The target was the small ribosomal subunit protein bS6, a component of the bacterial ribosome. Its binding site lay mostly along two helices and the loops beside them, where hydrophobic side chains sat among charged and polar ones.

Target sequence: MRHYEVMVILDPDLEERAVSPLIETFLAVVRNGGGKVEKVDTWGRRRLSYEINKKPEGIYSVIDINATPDVVKELDRQLNLNESVLRTKVLRPETH

The starting binder was a 112-residue nanobody: EVQLVESGGGLVQAGGSLRLSCVASGIIISNNVMAWYRQPPGNERDWVATIYRELTGYADSVKGRFTVSRDNAKNTLYLQMNSLEPEDTATYYCWDLKHNIWGQGTLVTVSS

The predicted pose of the binder on its target:
């Protein structure tokens, strides 16, 4: 088990009430793999430094998890298959 | 034309069980994010459960009591509701996130 930070940028055209349910559904990958979700922090719409699919904004969510590398890889894979997910970034803020 | 039709609602005693169905036409639900929402009398629609492929998510208030599932051959979404409480009284809606389409709703009333 290692600590990961997963940033998810979602389609800004998503209905507001869909954002948390979508994130929670993907987090089932973490729970099913024996990991733990520590925190979900959704930042709302923010301007992107460059456009993604001709969209100048995105809905940012940052997720702190403890999971195995294989679980995080599967989470990232599932997120990138969904058309409402514009981008993901997986970080290991603690690499000691 | 895309349509979602909910059914299976009704009056049930507290502690009872009900299974809701949502039959989809005009879309194939197997790769869509599908969800159940509910609207208690006089309140806004609240998220209940979501399914995407093999992944499911639940609101804290229904975790352990409700189960979302689907039958891809019948293009039908289900919500199994167990240990029902009066607070579960609401109109339940099926929702397709991709097309932003809702069904007409099915009323569930849980009496004490």
């Amino acid at each position: 088990m290692r600590h990961y930070e997963v940033m998810v940028i979602l389609d800004p055209d998503l209905e507001e009430r869909a954002v948390s349910p979508l994130i929670e559904t993907f987090l089932a990958v973490v729970r099913n793999g024996g990991g733990k979700v520590e925190k979900v922090d959704t930042w709302g719409r923010r301007r992107l430094s460059y456009e993604i699919n001709k969209k100048p904004e995105g809905i940012y969510s940052v997720i702190d998890i403890n999971a195995t590398p294989d679980v995080v890889k599967e989470l990232d894979r599932q997120l990138n298959l969904n058309e409402s997910v514009l981008r993901t970034k997986v970080l290991r803020p603690e690499t000691h | 034309e895309v349509q979602l039709v909910e059914s299976g609602g009704g009056l049930v005693q507290a502690g009872g069980s009900l299974r809701l169905s949502c039959v989809a036409s005009g879309i194939i639900i197997s790769n869509n994010v599908m969800a159940w929402y509910r609207q208690p009398p006089g309140n806004e629609r609240d998220w209940v459960a979501t399914i995407y492929r093999e992944l499911t998510g639940y609101a804290d208030s229904v975790k352990g009591r409700f189960t979302v599932s689907r039958d891809n051959a019948k293009n039908t979404l289900y919500l199994q509701m167990n240990s029902l409480e009066p607070e579960d009284t609401a109109t339940y809606y099926c929702w397709d996130l991709k097309h932003n389409i809702w069904g007409q709703g099915t009323l569930v009333t849980v009496s004490s």

Residues are numbered sequentially along each chain, not by an antibody scheme. All structures and effects of mutations described here were computed, not measured.

The nanobody's CDR2 lay against target residues T25 to V29, while its CDR3 reached L14, E15, A18 and E83. Between them, V33 in CDR1 rested on the target's L22, and framework residues Y37, W47 and W102 met the helix around R17 and P21. Each variant was built on the best design so far, the incumbent, and compared with it.

The first variant, E54Q+T56S, changed two CDR2 residues. E54 only grazed the target's Q78, and T56 did the same at T25 and A28. The modelled interaction stayed about as strong. Both replacements kept those glancing contacts, suggesting that neither the charge at 54 nor the methyl group at 56 contributed much.

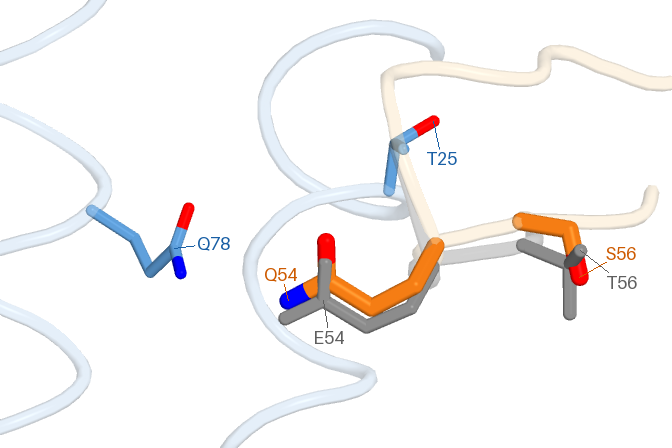
E54Q+T56S beside target T25 and Q78, with old side chains in gray, new ones in orange and target residues in blue. In every panel, a dashed line is a polar contact in that particular model; the discussion ignores those that don't recur across predictions.

E54R reversed the charge of the same binder residue next to Q78. It was predicted to leave the complex about as stable as before. The arginine found no lasting partner, so this position probably had room to point away from the target.

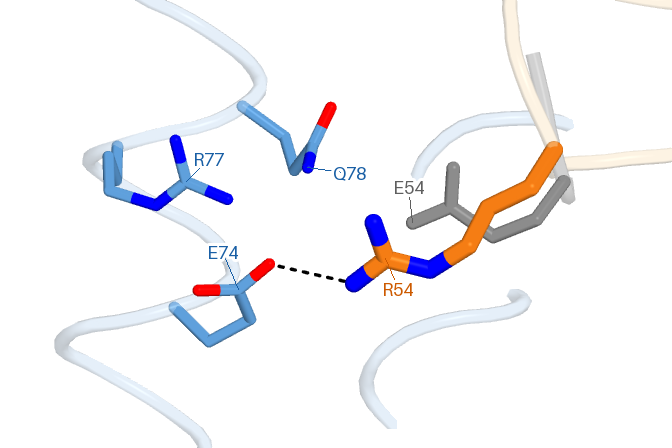
E54R with target E74, R77 and Q78.

In CDR3, L97F put an aromatic ring in place of a leucine that packed against the target's L14. Predicted stability hardly moved. The phenylalanine leaned on A18 instead, and the binder's W95 picked up a contact with E15, apparently an even trade.

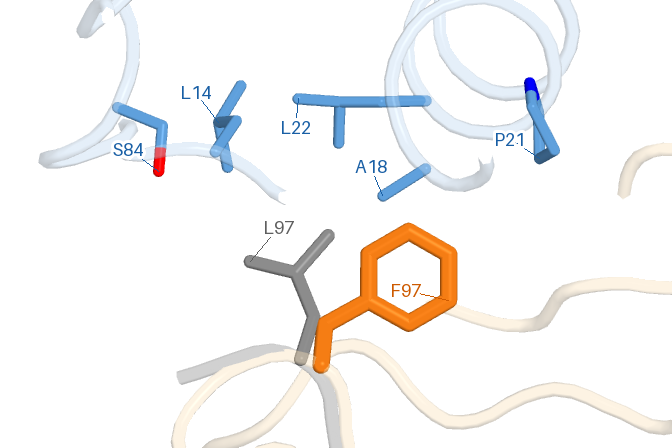
L97F among target L14, A18, P21, L22 and S84.

T50Q lengthened a CDR2 residue that sat against the target's T25. The modelled interaction became much weaker, and the nanobody could no longer be placed with confidence. Threonine is short and branched, and the likely explanation is that a longer side chain had no room so close to the helix.

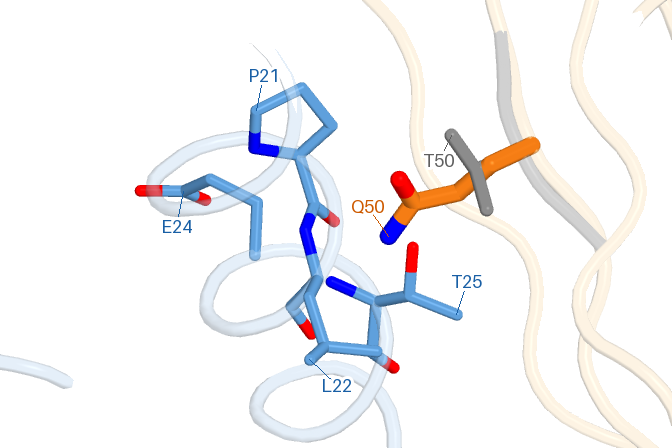
T50Q, laid onto the earlier design's pose, with target P21, L22, E24 and T25.

L97K swapped the leucine on the target's L14 for a lysine. This was predicted to destabilize the complex severely, and no reliable binding pose emerged. The target's L14, A18 and L22 offer a nonpolar surface, where a charged amine would probably lose its water without finding a partner.

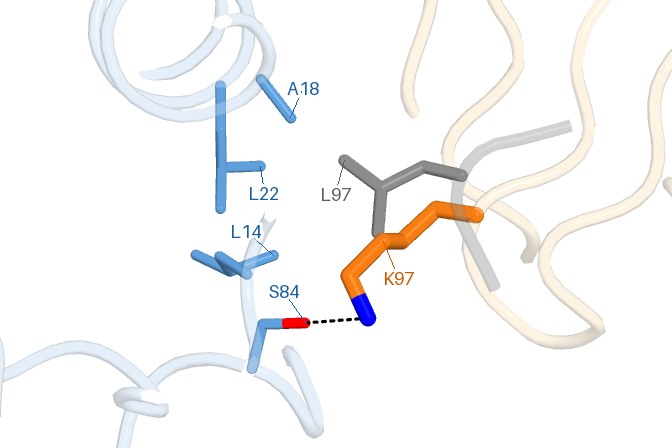
L97K with target L14, A18, L22 and S84.

N100H replaced a CDR3 asparagine that both packed against the target's E15 and hydrogen-bonded to it. The modelled interaction was essentially unchanged, although the histidine made no consistent contact. That hydrogen bond seemed dispensable, as exposed ones often are when water can substitute.

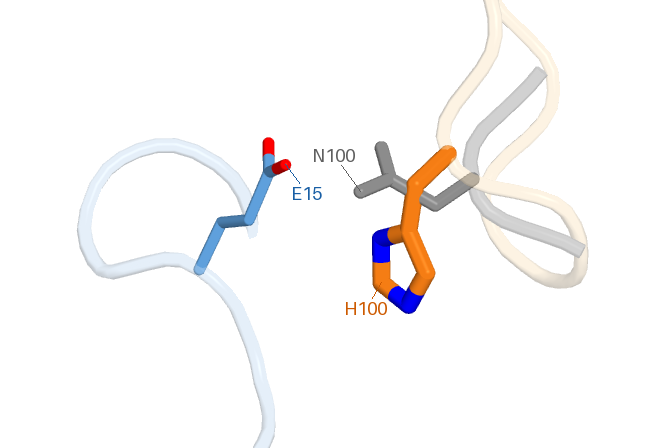
N100H next to target E15.

L97I exchanged the leucine touching L14 for its isomer, which branches closer to the backbone. The modelled interaction got stronger, and this variant became the incumbent. I97 settled on the target's A18, while the binder's W95 gained contacts with E15 and R17. Phenylalanine had produced a similar shift without the R17 contact, so the compact isoleucine may have let W95 seat more fully on the helix.

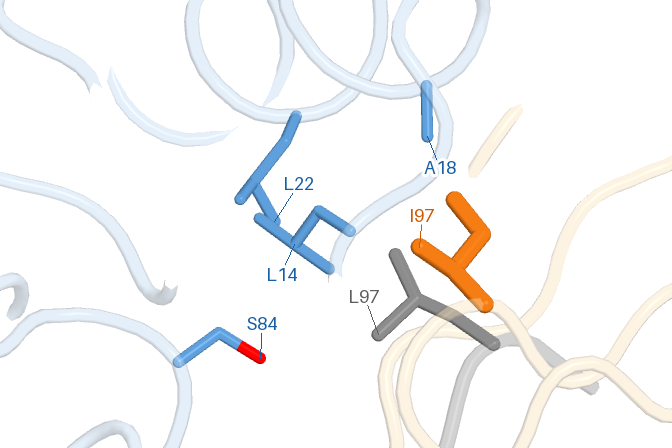
L97I among target L14, A18, L22 and S84.

R53V+N100R changed CDR2 and CDR3 together. R53 had brushed the target's Q78 and L81, and N100 still held E15. The pair was predicted to destabilize the complex greatly. V53 fell out of contact, while R100 moved to the target's D13, packing there and hydrogen-bonding to its backbone. Elsewhere, the incumbent's Y52 lost its packing on N82, E54 its hydrogen bond to Q78, and W95 its contact with R17. The fit appeared to loosen across the interface, but neither mutation could be blamed individually.

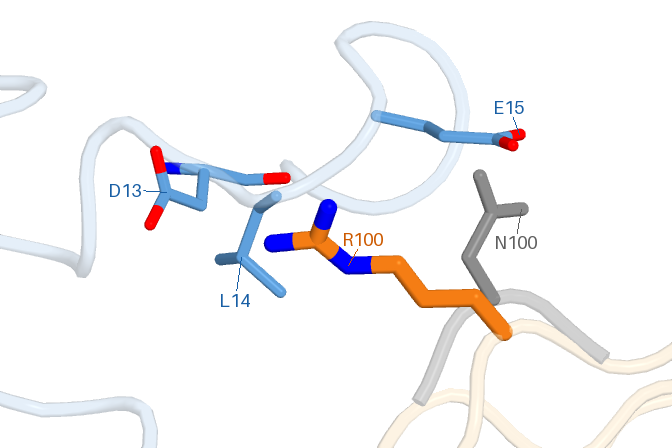
The N100R mutation with target D13, L14 and E15.

Y52F removed the hydroxyl from a CDR2 tyrosine lying against the target's F26 and N82. The modelled interaction was about as strong as the incumbent's. The phenylalanine kept both contacts and also reached L81, as did the binder's R53. The ring seemed to be enough here, though the extra packing brought no clear gain.

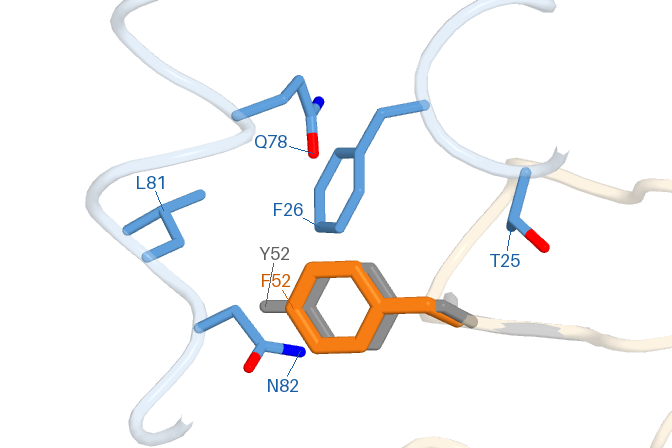
Y52F with target T25, F26, Q78, L81 and N82.

Y52E+K98H put an acid in place of that ring on F26 and N82, and also replaced a CDR3 lysine that formed a salt bridge with the target's D11 and packed on E83. The modelled interaction weakened sharply. E52 still touched F26 and N82 and added a hydrogen bond to N82, H98 hydrogen-bonded to S84, and the binder's R53 reached L81. These contacts presumably could not repay a charge beside F26, a lost salt bridge, or both.

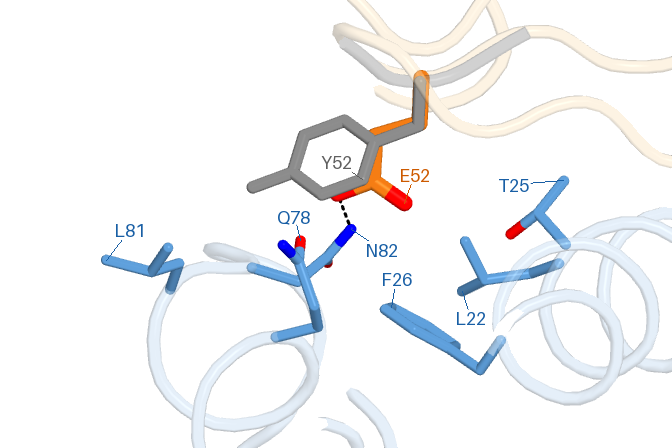
The Y52E mutation with target L22, T25, F26, Q78, L81 and N82.

L55R altered a CDR2 leucine nestled among the target's T25, F26, A28, V29 and Q78. The predicted result was a far less stable complex, with no dependable pose. The leucine had filled a largely hydrophobic patch between the helices, which probably suited neither the length nor the charge of arginine.

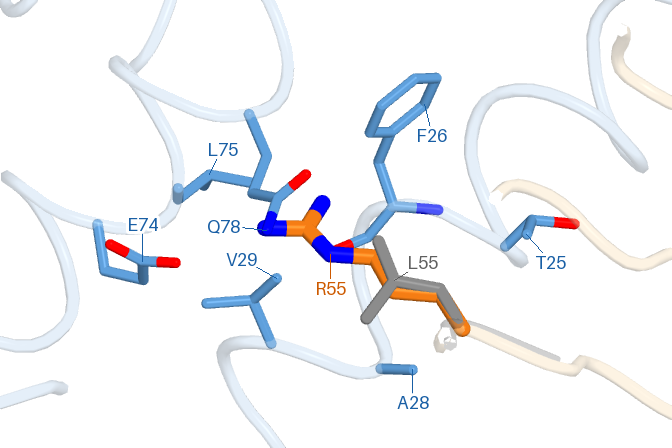
L55R, laid onto the earlier design's pose, with target T25, F26, A28, V29, E74, L75 and Q78.

G57A added a methyl group to a CDR2 position that only skimmed the target's T25. It was predicted to stabilize the complex, and it joined L97I in the incumbent. The alanine packed against both E24 and T25, plausibly filling a small gap. Alanine also restricts the backbone more than glycine does, which may have helped.

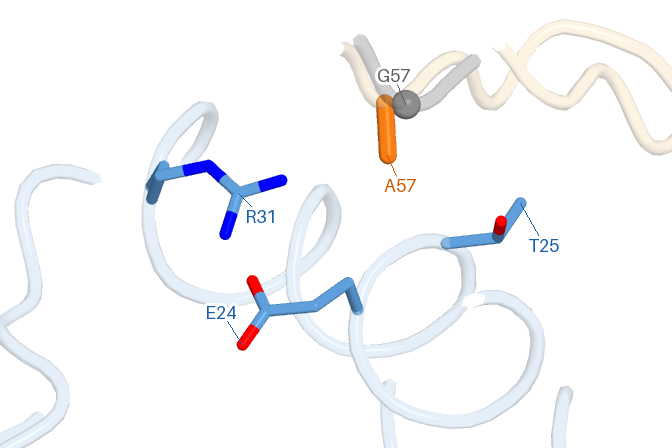
G57A near target E24, T25 and R31.

Y52P substituted proline for the tyrosine on the target's F26 and N82. The modelled interaction got far weaker, and the binder's position became uncertain. Proline both removes the aromatic surface and constrains the backbone, and either could have upset the fit of CDR2.

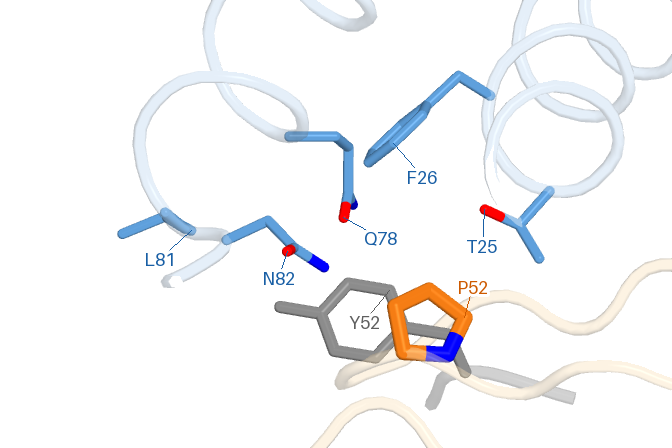
Y52P with target T25, F26, Q78, L81 and N82.

Y52F was then tried with A57 in place, the tyrosine still resting on F26 and N82. Predicted stability was about level with the incumbent's. F52 and R53 again reached the target's L81, while the binder's L55 lost touch with A28. In both backgrounds, the hydroxyl appeared optional.

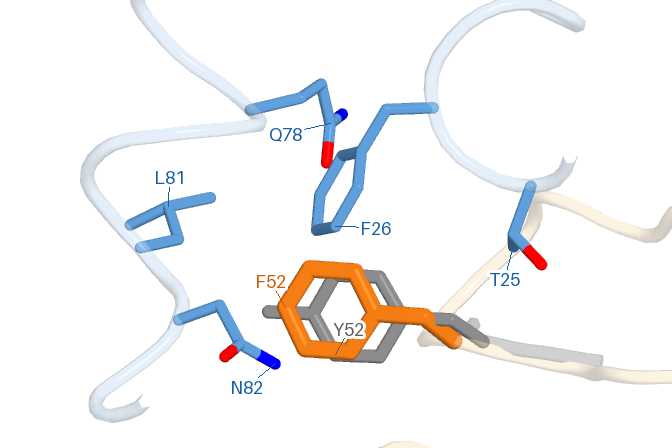
Y52F in the A57 background, with target T25, F26, Q78, L81 and N82.

T50H placed an imidazole ring where the binder's threonine met the target's T25. It was predicted to destabilize the complex heavily and gave no trustworthy pose. With glutamine and histidine faring alike, the simplest reading was that this spot was too tight for larger side chains.

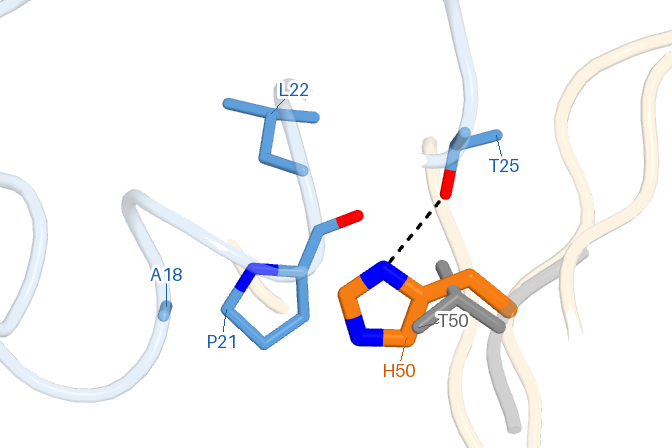
T50H with target A18, P21, L22 and T25.

N32H+H99R changed one residue in CDR1 and one in CDR3, neither of which had been in regular contact with the target. The modelled interaction grew stronger, and both mutations passed into the incumbent. H32 just reached the target's E83, and R99 formed a salt bridge with it. The binder's K98, which had been paired with E83 in the previous incumbent, switched its salt bridge to D11 and hydrogen-bonded to the E83 backbone, though it also came near the positive K55. Giving each acid its own basic partner was a plausible source of the gain, but the two mutations were never tested apart.

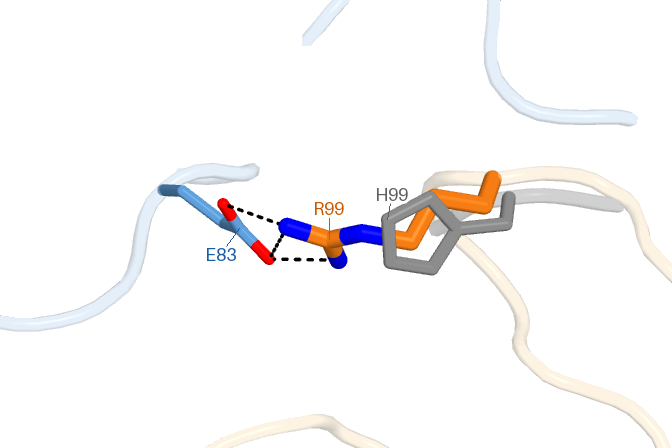
The H99R mutation beside target E83.

V33Y put a large aromatic in place of the CDR1 valine on the target's L22. The modelled interaction became much weaker. The tyrosine still packed on L22 and hydrogen-bonded to the backbone of A18 and L22. However, the binder's T50 traded its packing on T25 for a hydrogen bond, and L55 lost its packing on T25 and A28. The bulkier residue probably wedged CDR2 away from the helix, costing more than the new bonds returned.

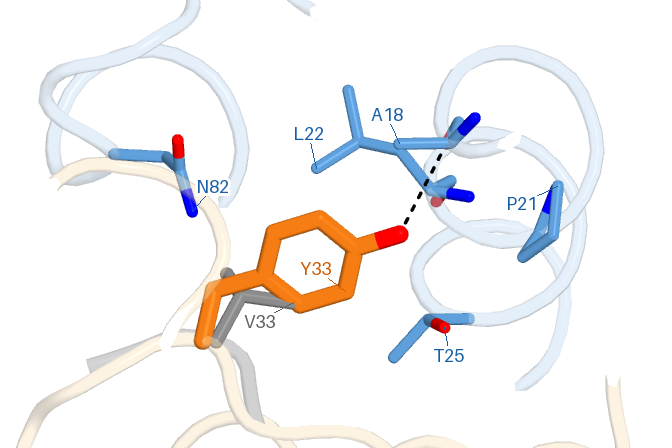
V33Y with target A18, P21, L22, T25 and N82.

The best design overall carried N32H+G57A+L97I+H99R. Its modelled interaction was much stronger than the starting nanobody's, and its interface was predicted with confidence.

Final sequence: EVQLVESGGGLVQAGGSLRLSCVASGIIISNHVMAWYRQPPGNERDWVATIYRELTAYADSVKGRFTVSRDNAKNTLYLQMNSLEPEDTATYYCWDIKRNIWGQGTLVTVSS

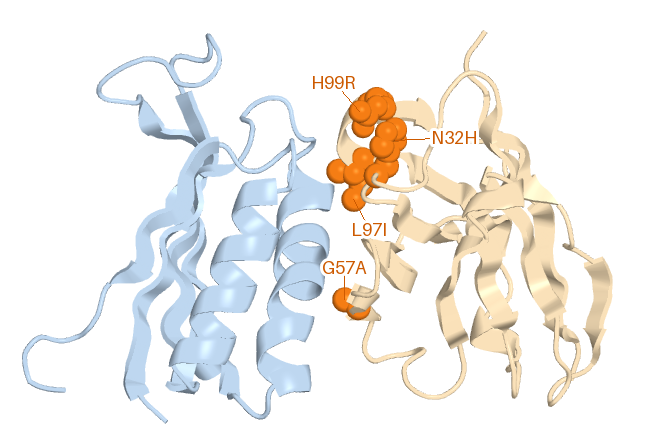
The whole final complex, with the target in pale blue, the binder in pale orange and the side chains that differ from the start as orange spheres.

Taken together, the predictions favored a close, mostly nonpolar fit along the target helix from R17 to V29. Small binder residues suited the tight spots: valine at 33 on L22, threonine at 50 on T25, and alanine at 57 on E24 and T25. Position 52 did well with either aromatic ring tried against F26, position 55 with leucine in the patch around V29, and position 97 with isoleucine on A18, next to W95. Framework residues Y37, W47 and W102 covered R17 and P21 from the start design to the final one, but were never varied.

At the edge of the site, the favored design paired binder K98 and R99 with the target's D11 and E83, while positions 54, 56 and 100 tolerated some substitutions. The predictions argued against extra bulk at 33 or 50, a positive charge at 55 or 97, and proline at 52, and they did not reward new hydrogen bonds that came at the expense of packing.